How can a binder grip a surface that mixes greasy side chains, backbone groups and charges? It has to shield the first from water while finding partners for the other two. The target here is a HicB-like antitoxin domain from Secundilactobacillus oryzae, and the binder is a 126-residue nanobody with three binding loops, CDR1 to CDR3. All structures and effects on binding are computed, reflecting how a structure prediction model judges the interface, and none is measured.

Target: MNTDLVSYPALFTPIANEHFLVSFPDIPGAFATANNLQDAFSVAVNTLGTLATKEKELPAPSALSCPQIELDGSMTVLITADVSNIKSPPNKKGF

Starting design: QVQLQESGGGLVQAGGSLRLSCAASGGKPPLGYMAWFRQAPGKAREFAAGINVAFGIADYEDSVKGRFTISRDNAKNTMYLQMNSLKPEDTAVYYCAAGKVYIESLYRREDGMDYWGKGTQVTVSS

Predicted structure:
Amino acid sequence: MNTDLVSYPALFTPIANEHFLVSFPDIPGAFATANNLQDAFSVAVNTLGTLATKEKELPAPSALSCPQIELDGSMTVLITADVSNIKSPPNKKGF
Amino acid sequence: QVQLQESGGGLVQAGGSLRLSCAASGGKPPLGYMAWFRQAPGKAREFAAGINVAFGIADYEDSVKGRFTISRDNAKNTMYLQMNSLKPEDTAVYYCAAGKVYIESLYRREDGMDYWGKGTQVTVSS
């Protein structure tokens, strides 16, 4: 059983109503929202998994050795997702 | 599991108006994108209008621009489609759809959507 882990820096950006925008600087043109900081970590893992499913190929990740917090409250953290089952080759039969 | 429920469909004469609603419930994670697709008889289901959740930015298929307006009530987690100046060619089943993540290359495409409603019939008579 192969385990495929992907790790990317995620950017949590505060937005209105204490929500967060969840984005990945290395994977432009995609984002999700989270209801609070506690949610943002779960949303980030799910977002990375979704992107691995829907994109043909992800760009190479940047290195991030420790979390960073900016003056505006934005945070960069390393997010790791297990994509082992997502990369299974589906055979397109019927639908 | 996110559940999408459409309402507001019906029969209307050409030139008339309808307002569709789509309520989203049961979601974790939050939705990043919501859209309306429509399927006319004998045709493929196609994008009509969409709105991203974070910024409220709307996008429209060319044939509905200026006649349809999409909006979202953040407090109610509900999307609306105001359809004005309706034409017989607008007759279709209208589906609410949503994606967990806004993806710029996929937001107009069926395979970019993660959740679908059951659809509501809109019939525009001459």
């Amino acid at each position: 059983m192969n385990t495929d882990l992907v790790s990317y820096p995620a950017l949590f950006t505060p937005i209105a109503n204490e929500h967060f925008l969840v984005s990945f600087p290395d994977i432009p043109g995609a984002f999700a929202t989270a209801n609070n900081l506690q949610d943002a970590f779960s949303v980030a893992v799910n977002t990375l998994g979704t992107l691995a499913t829907k994109e043909k190929e992800l760009p190479a990740p940047s290195a991030l050795s420790c979390p960073q917090i900016e003056l505006d409250g934005s945070m960069t953290v390393l997010i790791t997702a297990d994509v082992s089952n997502i990369k299974s080759p589906p055979n397109k039969k019927g639908f | 599991q996110v559940q999408l429920q459409e309402s507001g469909g019906g029969l209307v004469q050409a030139g008339g108006s309808l307002r569709l609603s789509c309520a989203a419930s049961g979601g974790k994670p939050p939705l990043g994108y919501m859209a309306w697709f429509r399927q006319a008889p004998g045709k493929a289901r196609e994008f009509a209008a969409g709105i991203n959740v974070a910024f409220g930015i709307a996008d429209y298929e060319d044939s509905v621009k200026g006649r349809f307006t999409i909006s979202r009530d953040n407090a109610k987690n509900t999307m609306y489609l105001q359809m004005n100046s309706l034409k017989p060619e607008d007759t279709a089943v209208y589906y609410c759809a949503a994606g967990k993540v806004y993806i710029e290359s996929l937001y107009r495409r069926e395979d970019g959507m993660d959740y679908w409603g059951k659809g509501t019939q809109v019939t525009v008579s001459s």

Residues are numbered sequentially along each chain, without an antibody numbering scheme. Every swap is in the binder, and each candidate is built from and compared with the running best, initially the starting design.

## Candidate 1

Q: What does p.Pro30Ile + p.Met113Arg do?

A: Predicted binding is weaker, so neither swap is kept. Pro30 in CDR1 rests on target Thr33, and Met113 in CDR3 grazes target Lys54. The candidate has no reliable pose, so lost proline rigidity and repulsion between arginine and lysine are only possible explanations.

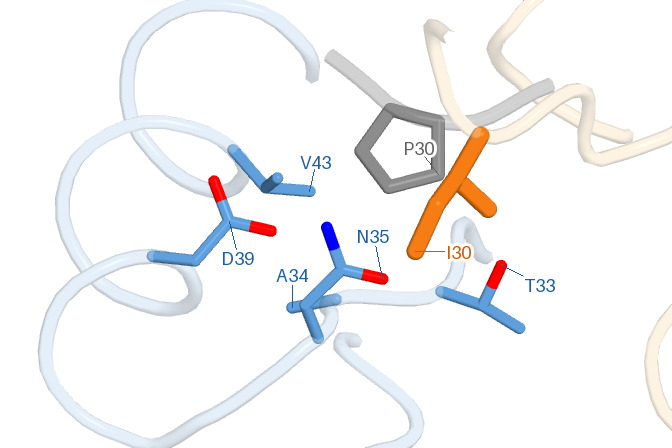
The p.Pro30Ile swap near target Thr33, Ala34 and Asn35, with the old side chain gray, the new one orange and target residues blue. In every panel, a dashed line is a polar contact in that particular model; some don't hold up in repeat predictions, and the text doesn't count them.

## Candidate 2

Q: How does p.Leu106Tyr + p.Gly112Trp fare?

A: It is predicted to bind much more weakly and is dropped. In CDR3, Leu106 lies against target Lys54, which Gly112 only brushes. Two large rings might crowd this spot, but the model cannot place the candidate with confidence.

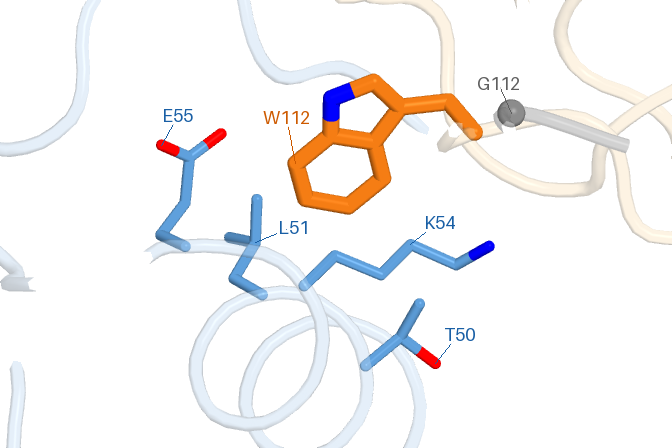
The p.Gly112Trp swap near target Leu51, Lys54 and Glu55.

## Candidate 3

Q: What follows from p.Lys28Thr + p.Gly32Ser + p.Tyr102Phe?

A: The trio is predicted to strengthen binding and becomes the running best. In CDR1, Ser32 hydrogen-bonds to the backbone of target Thr33, where glycine had no steady contact; position 28 has none before or after. In CDR3, Phe102 keeps tyrosine's packing and backbone bond with target Phe31. The serine hydroxyl is a plausible contributor, though no swap is isolated.

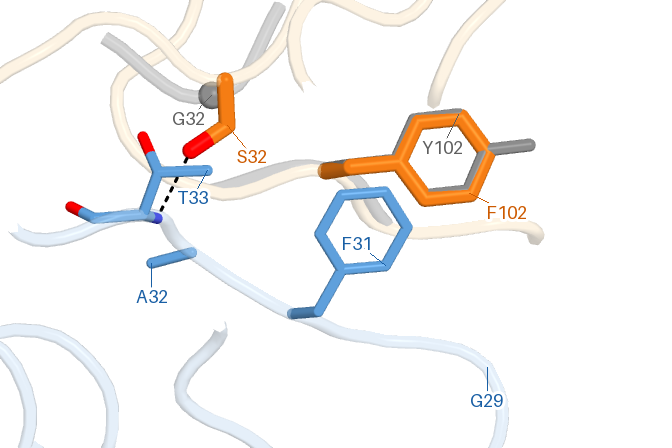
The p.Tyr102Phe and p.Gly32Ser swaps beside target Phe31, Ala32 and Thr33.

## Candidate 4

Q: What is the effect of p.Pro29Gln + p.Asp111Glu?

A: This candidate is predicted to bind more tightly, and both swaps are carried forward. Gln29 reaches from CDR1 to the target's helical Val43, whereas proline had no stable partner. Glu111 preserves aspartate's backbone hydrogen bond to target Lys54. Glutamine's methylene groups may supply useful nonpolar contact.

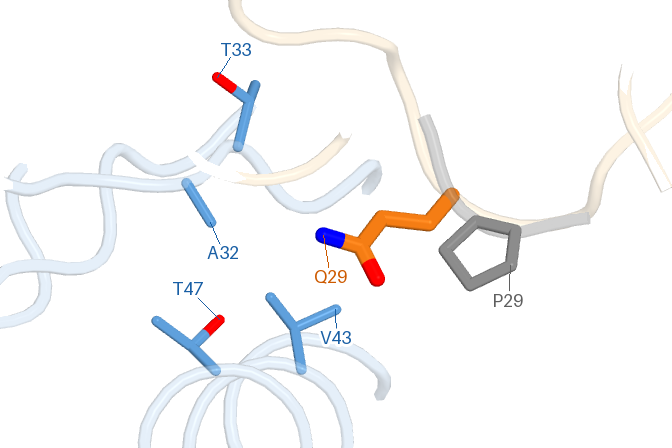
The p.Pro29Gln swap near target Val43 and Thr47.

## Candidate 5

Q: What happens with p.Ile103His + p.Glu104Ser?

A: Predicted binding is far weaker, and the running best stands. Ile103 in CDR3 nestles against target Leu51 and Lys54; histidine instead touches target Ala30 and hydrogen-bonds to target Glu55. Ser104 retains the backbone bond to target Gly29. The new polar contact probably fails to repay the lost hydrophobic packing.

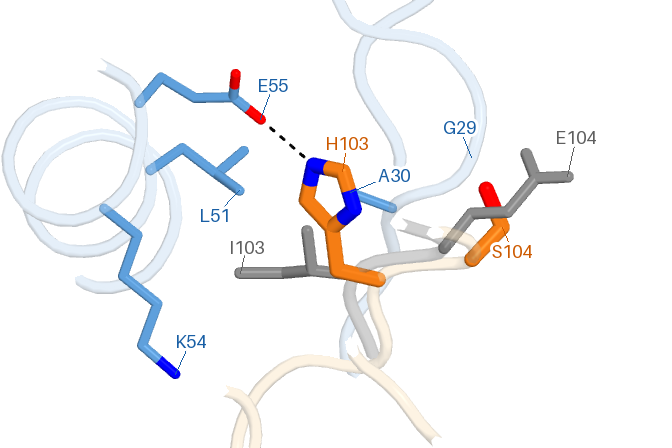
The p.Ile103His and p.Glu104Ser swaps among target Gly29, Ala30, Leu51, Lys54 and Glu55.

## Candidate 6

Q: How does p.Asn52Phe + p.Phe102Tyr + p.Asp114Ser compare?

A: It is predicted to weaken binding and is set aside. Phe52 in CDR2 loses asparagine's contact with target Phe31, and Ser114 gives up the salt bridge to target Lys54. Either loss could matter, while Tyr102 makes the same contacts as phenylalanine.

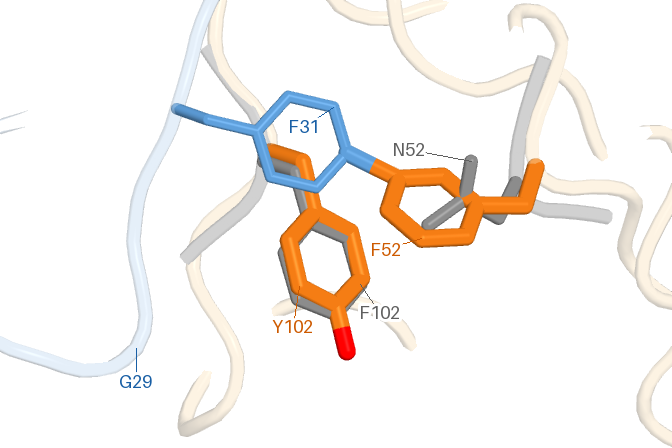
The p.Phe102Tyr and p.Asn52Phe swaps near target Gly29 and Phe31.

## Candidate 7

Q: What comes of p.Ser32Trp + p.Phe102Tyr?

A: Predicted binding is much weaker, so the pair is discarded. Ser32 sits against target Phe31 while bonding to the backbone of target Thr33, and tryptophan may be too big for that space. No dependable pose emerges, but tyrosine at 102 has fitted before, which casts suspicion on the tryptophan.

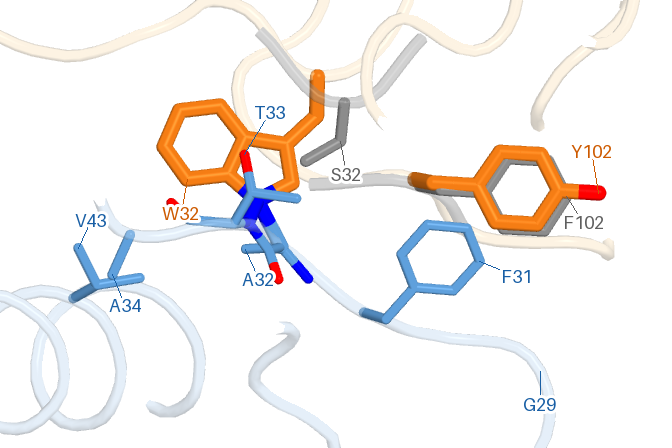
The p.Ser32Trp and p.Phe102Tyr swaps near target Phe31, Ala32 and Thr33.

## Candidate 8

Q: What does p.Gln29Asn + p.Ile103Tyr + p.Leu106Asp do?

A: The candidate is predicted to bind more weakly and is not kept. The shorter Asn29 leaves target Val43 and merely skims target Asn46. Tyr103 trades target Leu51 for Ala30, while Asp106 replaces packing on target Lys54 with a salt bridge. Binder Ser32, Val101 and Glu111 also each lose a contact, so one ion pair apparently cannot offset the combined losses.

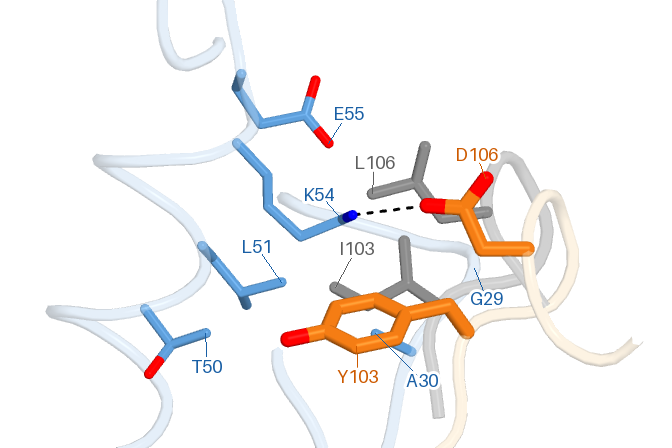
The p.Ile103Tyr and p.Leu106Asp swaps near target Ala30, Leu51 and Lys54.

## Candidate 9

Q: How does p.Val101Lys + p.Phe102Gln + p.Asp114Tyr turn out?

A: These swaps are predicted to weaken binding greatly and are dropped. They remove three CDR3 side chains that engage the target: valine on Thr47 and Thr50, phenylalanine on Phe31, and aspartate paired with Lys54. Putting polar groups at packing positions may be costly, but without a trustworthy pose the blame cannot be divided.

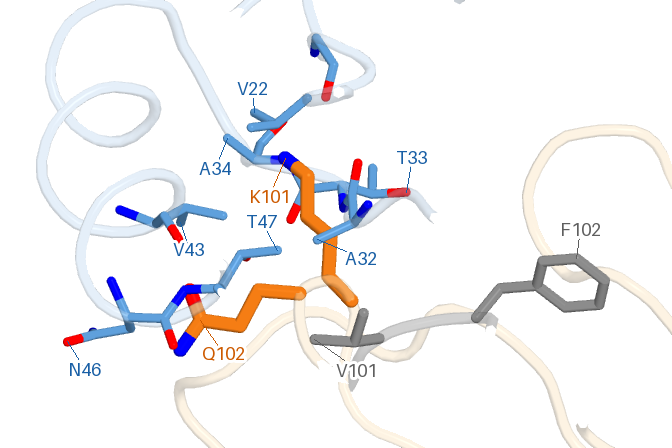
The p.Val101Lys and p.Phe102Gln swaps, laid onto the earlier design's pose, near target Ala32, Val43 and Thr47.

## Candidate 10

Q: What results from p.Asn52Ile + p.Lys100Leu?

A: Predicted binding is stronger, making this the running best. Ile52 touches target Phe31, as asparagine did. Leu100 in CDR3 stays at the fringe of target Phe31 and Ala32, now also grazing Thr33. The contacts explain little, though less polar side chains may be easier to bury beside an aromatic ring.

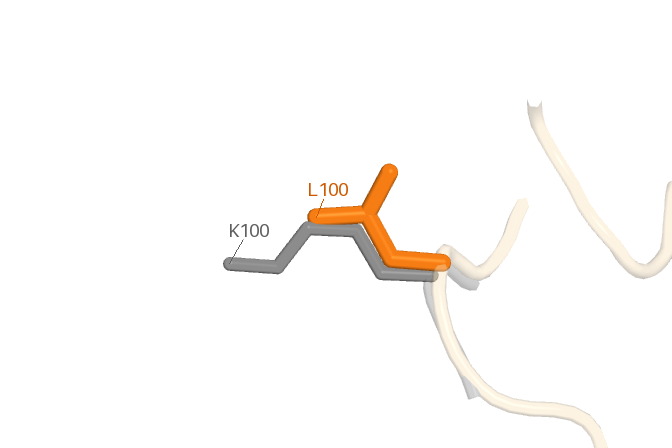
The p.Lys100Leu swap, with no target residue close enough to be drawn.

## Candidate 11

Q: What is the effect of p.Ala54Val + p.Met113Phe?

A: Predicted binding is about the same, and the running best stays. Val54 in CDR2 packs against target Ile15 and Phe31, where alanine only brushed Ile15, but neighboring binder Phe55 exchanges Ile15 for Phe31. Contact seems largely redistributed. Phe113, like methionine, hardly reaches target Lys54.

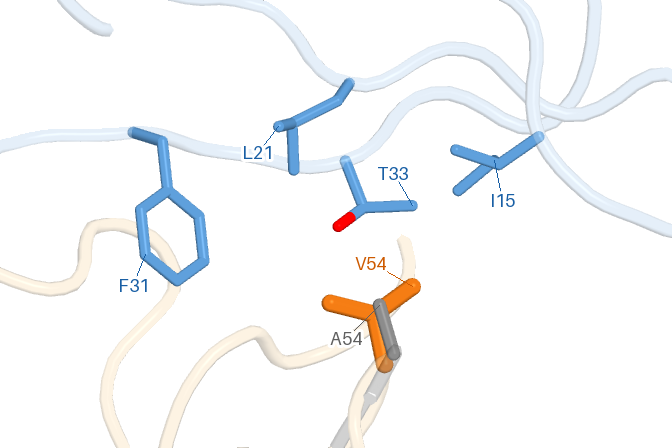
The p.Ala54Val swap near target Ile15, Leu21 and Phe31.

## Candidate 12

Q: What happens with p.Glu104Arg + p.Met113Phe?

A: Predicted binding is essentially unchanged, so neither swap is adopted. Arg104 keeps glutamate's packing and backbone bond with target Gly29, and position 113 remains peripheral. Tolerating a charge reversal suggests that position 104 works mainly through its backbone.

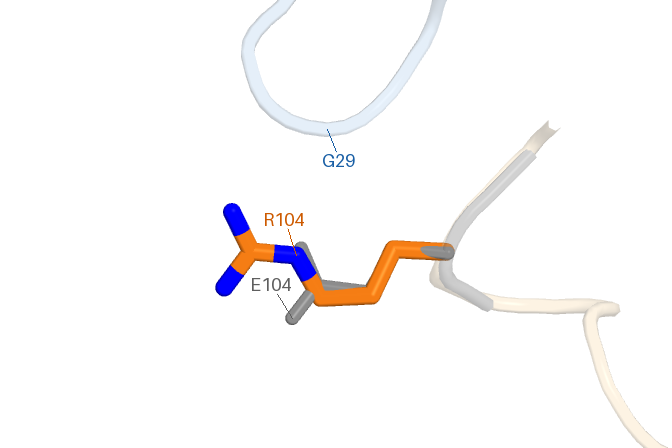
The p.Glu104Arg swap beside target Gly29.

## Candidate 13

Q: How does p.Pro30Leu + p.Leu100Tyr fare?

A: It is predicted to bind about as tightly and is not taken forward. Leu30 adds target His19 to proline's contacts with Thr33, Ala34 and Asn35, while Tyr100 stays marginal. However, binder Thr28 loses a backbone hydrogen bond to target Asn35, present in the running best, and Ser32 slips off target Phe31. Gains and losses may cancel.

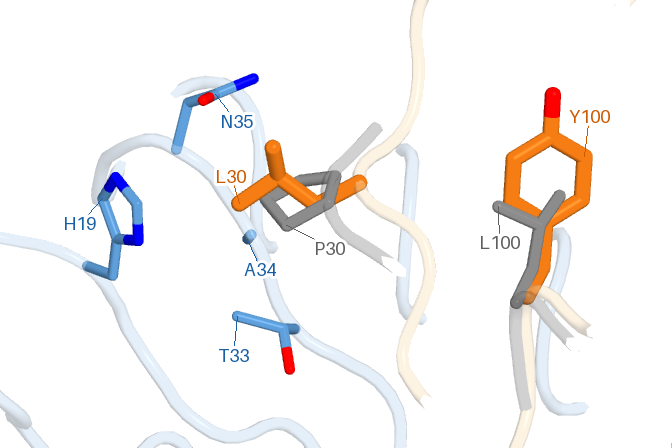
The p.Pro30Leu and p.Leu100Tyr swaps, with target His19, Thr33, Ala34 and Asn35.

## Candidate 14

Q: What follows from p.Phe102Ile + p.Glu104Met?

A: The pair is predicted to bind far more weakly and is discarded. Both positions keep their packing and backbone bonds, with target Phe31 and Gly29 respectively, and only Ser32's touch on Phe31 disappears. That hardly explains so large a drop. Since position 104 accepts arginine, the missing aromatic ring at 102 is the likelier cause.

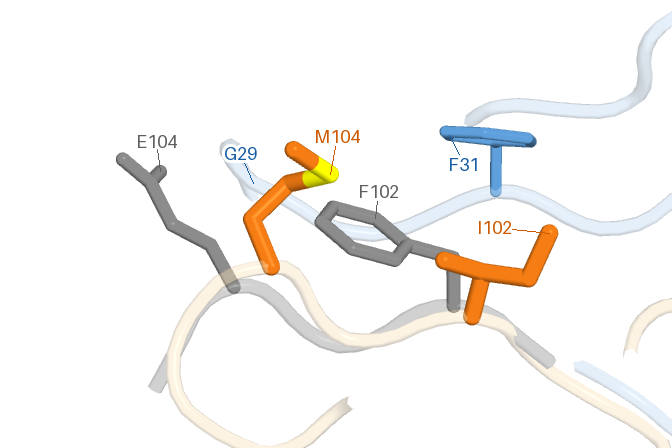
The p.Phe102Ile and p.Glu104Met swaps beside target Phe31 and Gly29.

## Candidate 15

Q: What does p.Thr28Val + p.Pro30Glu + p.Ile103Arg do?

A: It is predicted to weaken binding sharply, leaving the running best in place. Val28 loses the bond to target Asn35, and Glu30 retains only target Thr33. Arg103 keeps isoleucine's packing partners and forms a salt bridge with target Glu55, but brings positive charge close to target Lys54. Binder Ser32 and Leu106 lose packing too. Repulsion and a loosened CDR1 could both contribute.

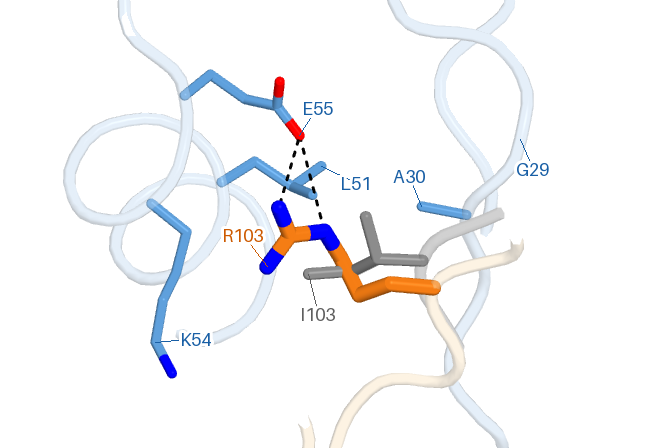
The p.Ile103Arg swap near target Leu51, Lys54 and Glu55.

## Candidate 16

Q: How does p.Leu100Phe + p.Gly112Pro compare?

A: Predicted binding is weaker, and both swaps are dropped. Each position remains barely in contact with the target, yet binder Asp114 loses its salt bridge to target Lys54, Phe55 leaves target Ile15, and Ser32 leaves target Phe31. Proline's restricted backbone or phenylalanine's bulk may shift the loops.

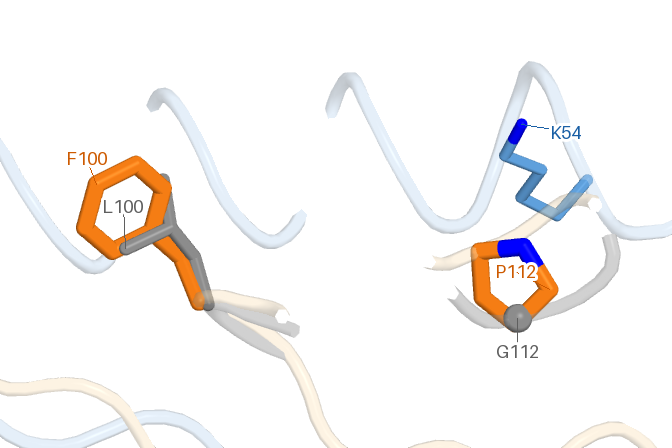
The p.Leu100Phe and p.Gly112Pro swaps, with target Lys54.

## Candidate 17

Q: What comes of p.Ser32Tyr + p.Ile103Tyr + p.Ser105Val?

A: This candidate is predicted to bind much more weakly and is set aside. Tyr32 packs against target Leu21, Phe31 and Ala32 but forfeits serine's hydrogen bonds to the backbone and side chain of target Thr33. Tyr103 keeps target Leu51 but exchanges Lys54 for Ala30 and Glu55, while position 105 still only skims target Glu55. Binder Ile52 and Phe55 also lose contacts, suggesting that the rings displace their neighbors.

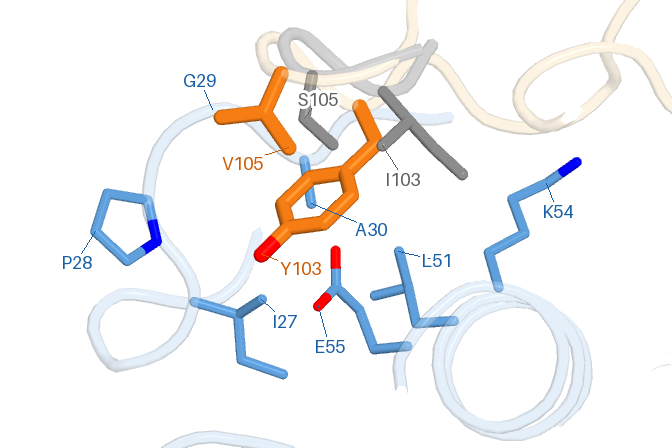
The p.Ile103Tyr and p.Ser105Val swaps near target Ala30, Leu51, Lys54 and Glu55.

## Candidate 18

Q: What results from p.Ser32Thr + p.Tyr107Leu?

A: Predicted binding barely changes, so the running best is retained. Thr32 preserves the hydrogen bonds to target Thr33 and adds packing on target Ala32, while binder Ser105 gains a hydrogen bond to target Glu55. Position 107 has no steady contact either way. A small hydroxyl-bearing residue seems sufficient at 32.

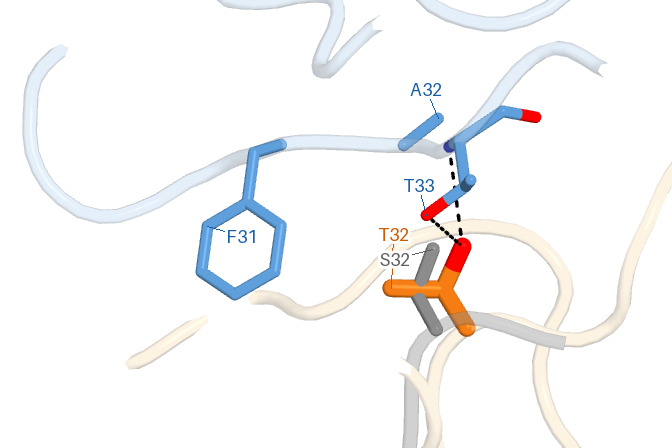
The p.Ser32Thr swap beside target Phe31, Ala32 and Thr33.

## What the target wants

The best design overall is candidate 10, carrying p.Lys28Thr + p.Pro29Gln + p.Gly32Ser + p.Asn52Ile + p.Lys100Leu + p.Tyr102Phe + p.Asp111Glu. It is predicted to bind much more tightly than the starting design, with a confidently modelled interface.

Final design: QVQLQESGGGLVQAGGSLRLSCAASGGTQPLSYMAWFRQAPGKAREFAAGIIVAFGIADYEDSVKGRFTISRDNAKNTMYLQMNSLKPEDTAVYYCAAGLVFIESLYRREEGMDYWGKGTQVTVSS

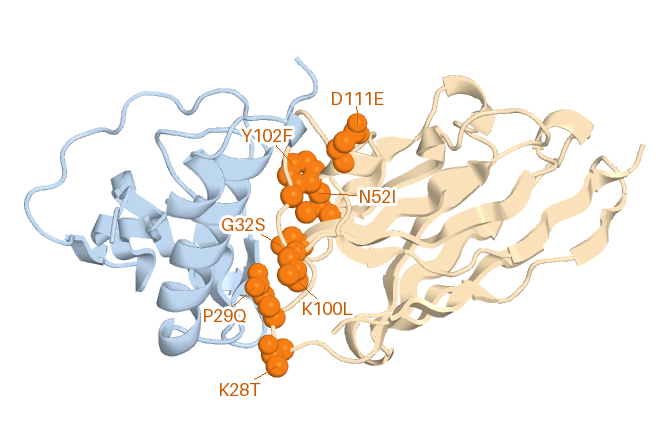
The whole final complex, with the target pale blue, the binder pale orange and side chains that differ from the start as orange spheres.

Because swaps come in groups, single-position preferences are inferences. Around target Phe31, the predictions favor an aromatic ring at binder 102, aliphatic Ile52, and a small hydroxyl at 32 that bonds to target Thr33. Binder 102 and 104 pair their backbones with target Phe31 and Gly29, with some freedom of side chain at 104. Nearby, binder Phe55 covers target Ile15 and Leu21, and Thr28 and Pro30 meet target Asn35.

On the target's helical surface, the predictions favor Gln29 reaching Val43, compact Val101 against Thr47 and Thr50, and Ile103 against Leu51. Target Lys54 is best served by packing from Ile103 and Leu106, a backbone hydrogen bond involving Glu111, and an acid at 114.

The predictions argue against large rings at binder 32, polar or aromatic replacements at 103, and tryptophan or proline in place of Gly112. They also discourage giving up established packing for a new hydrogen bond or salt bridge.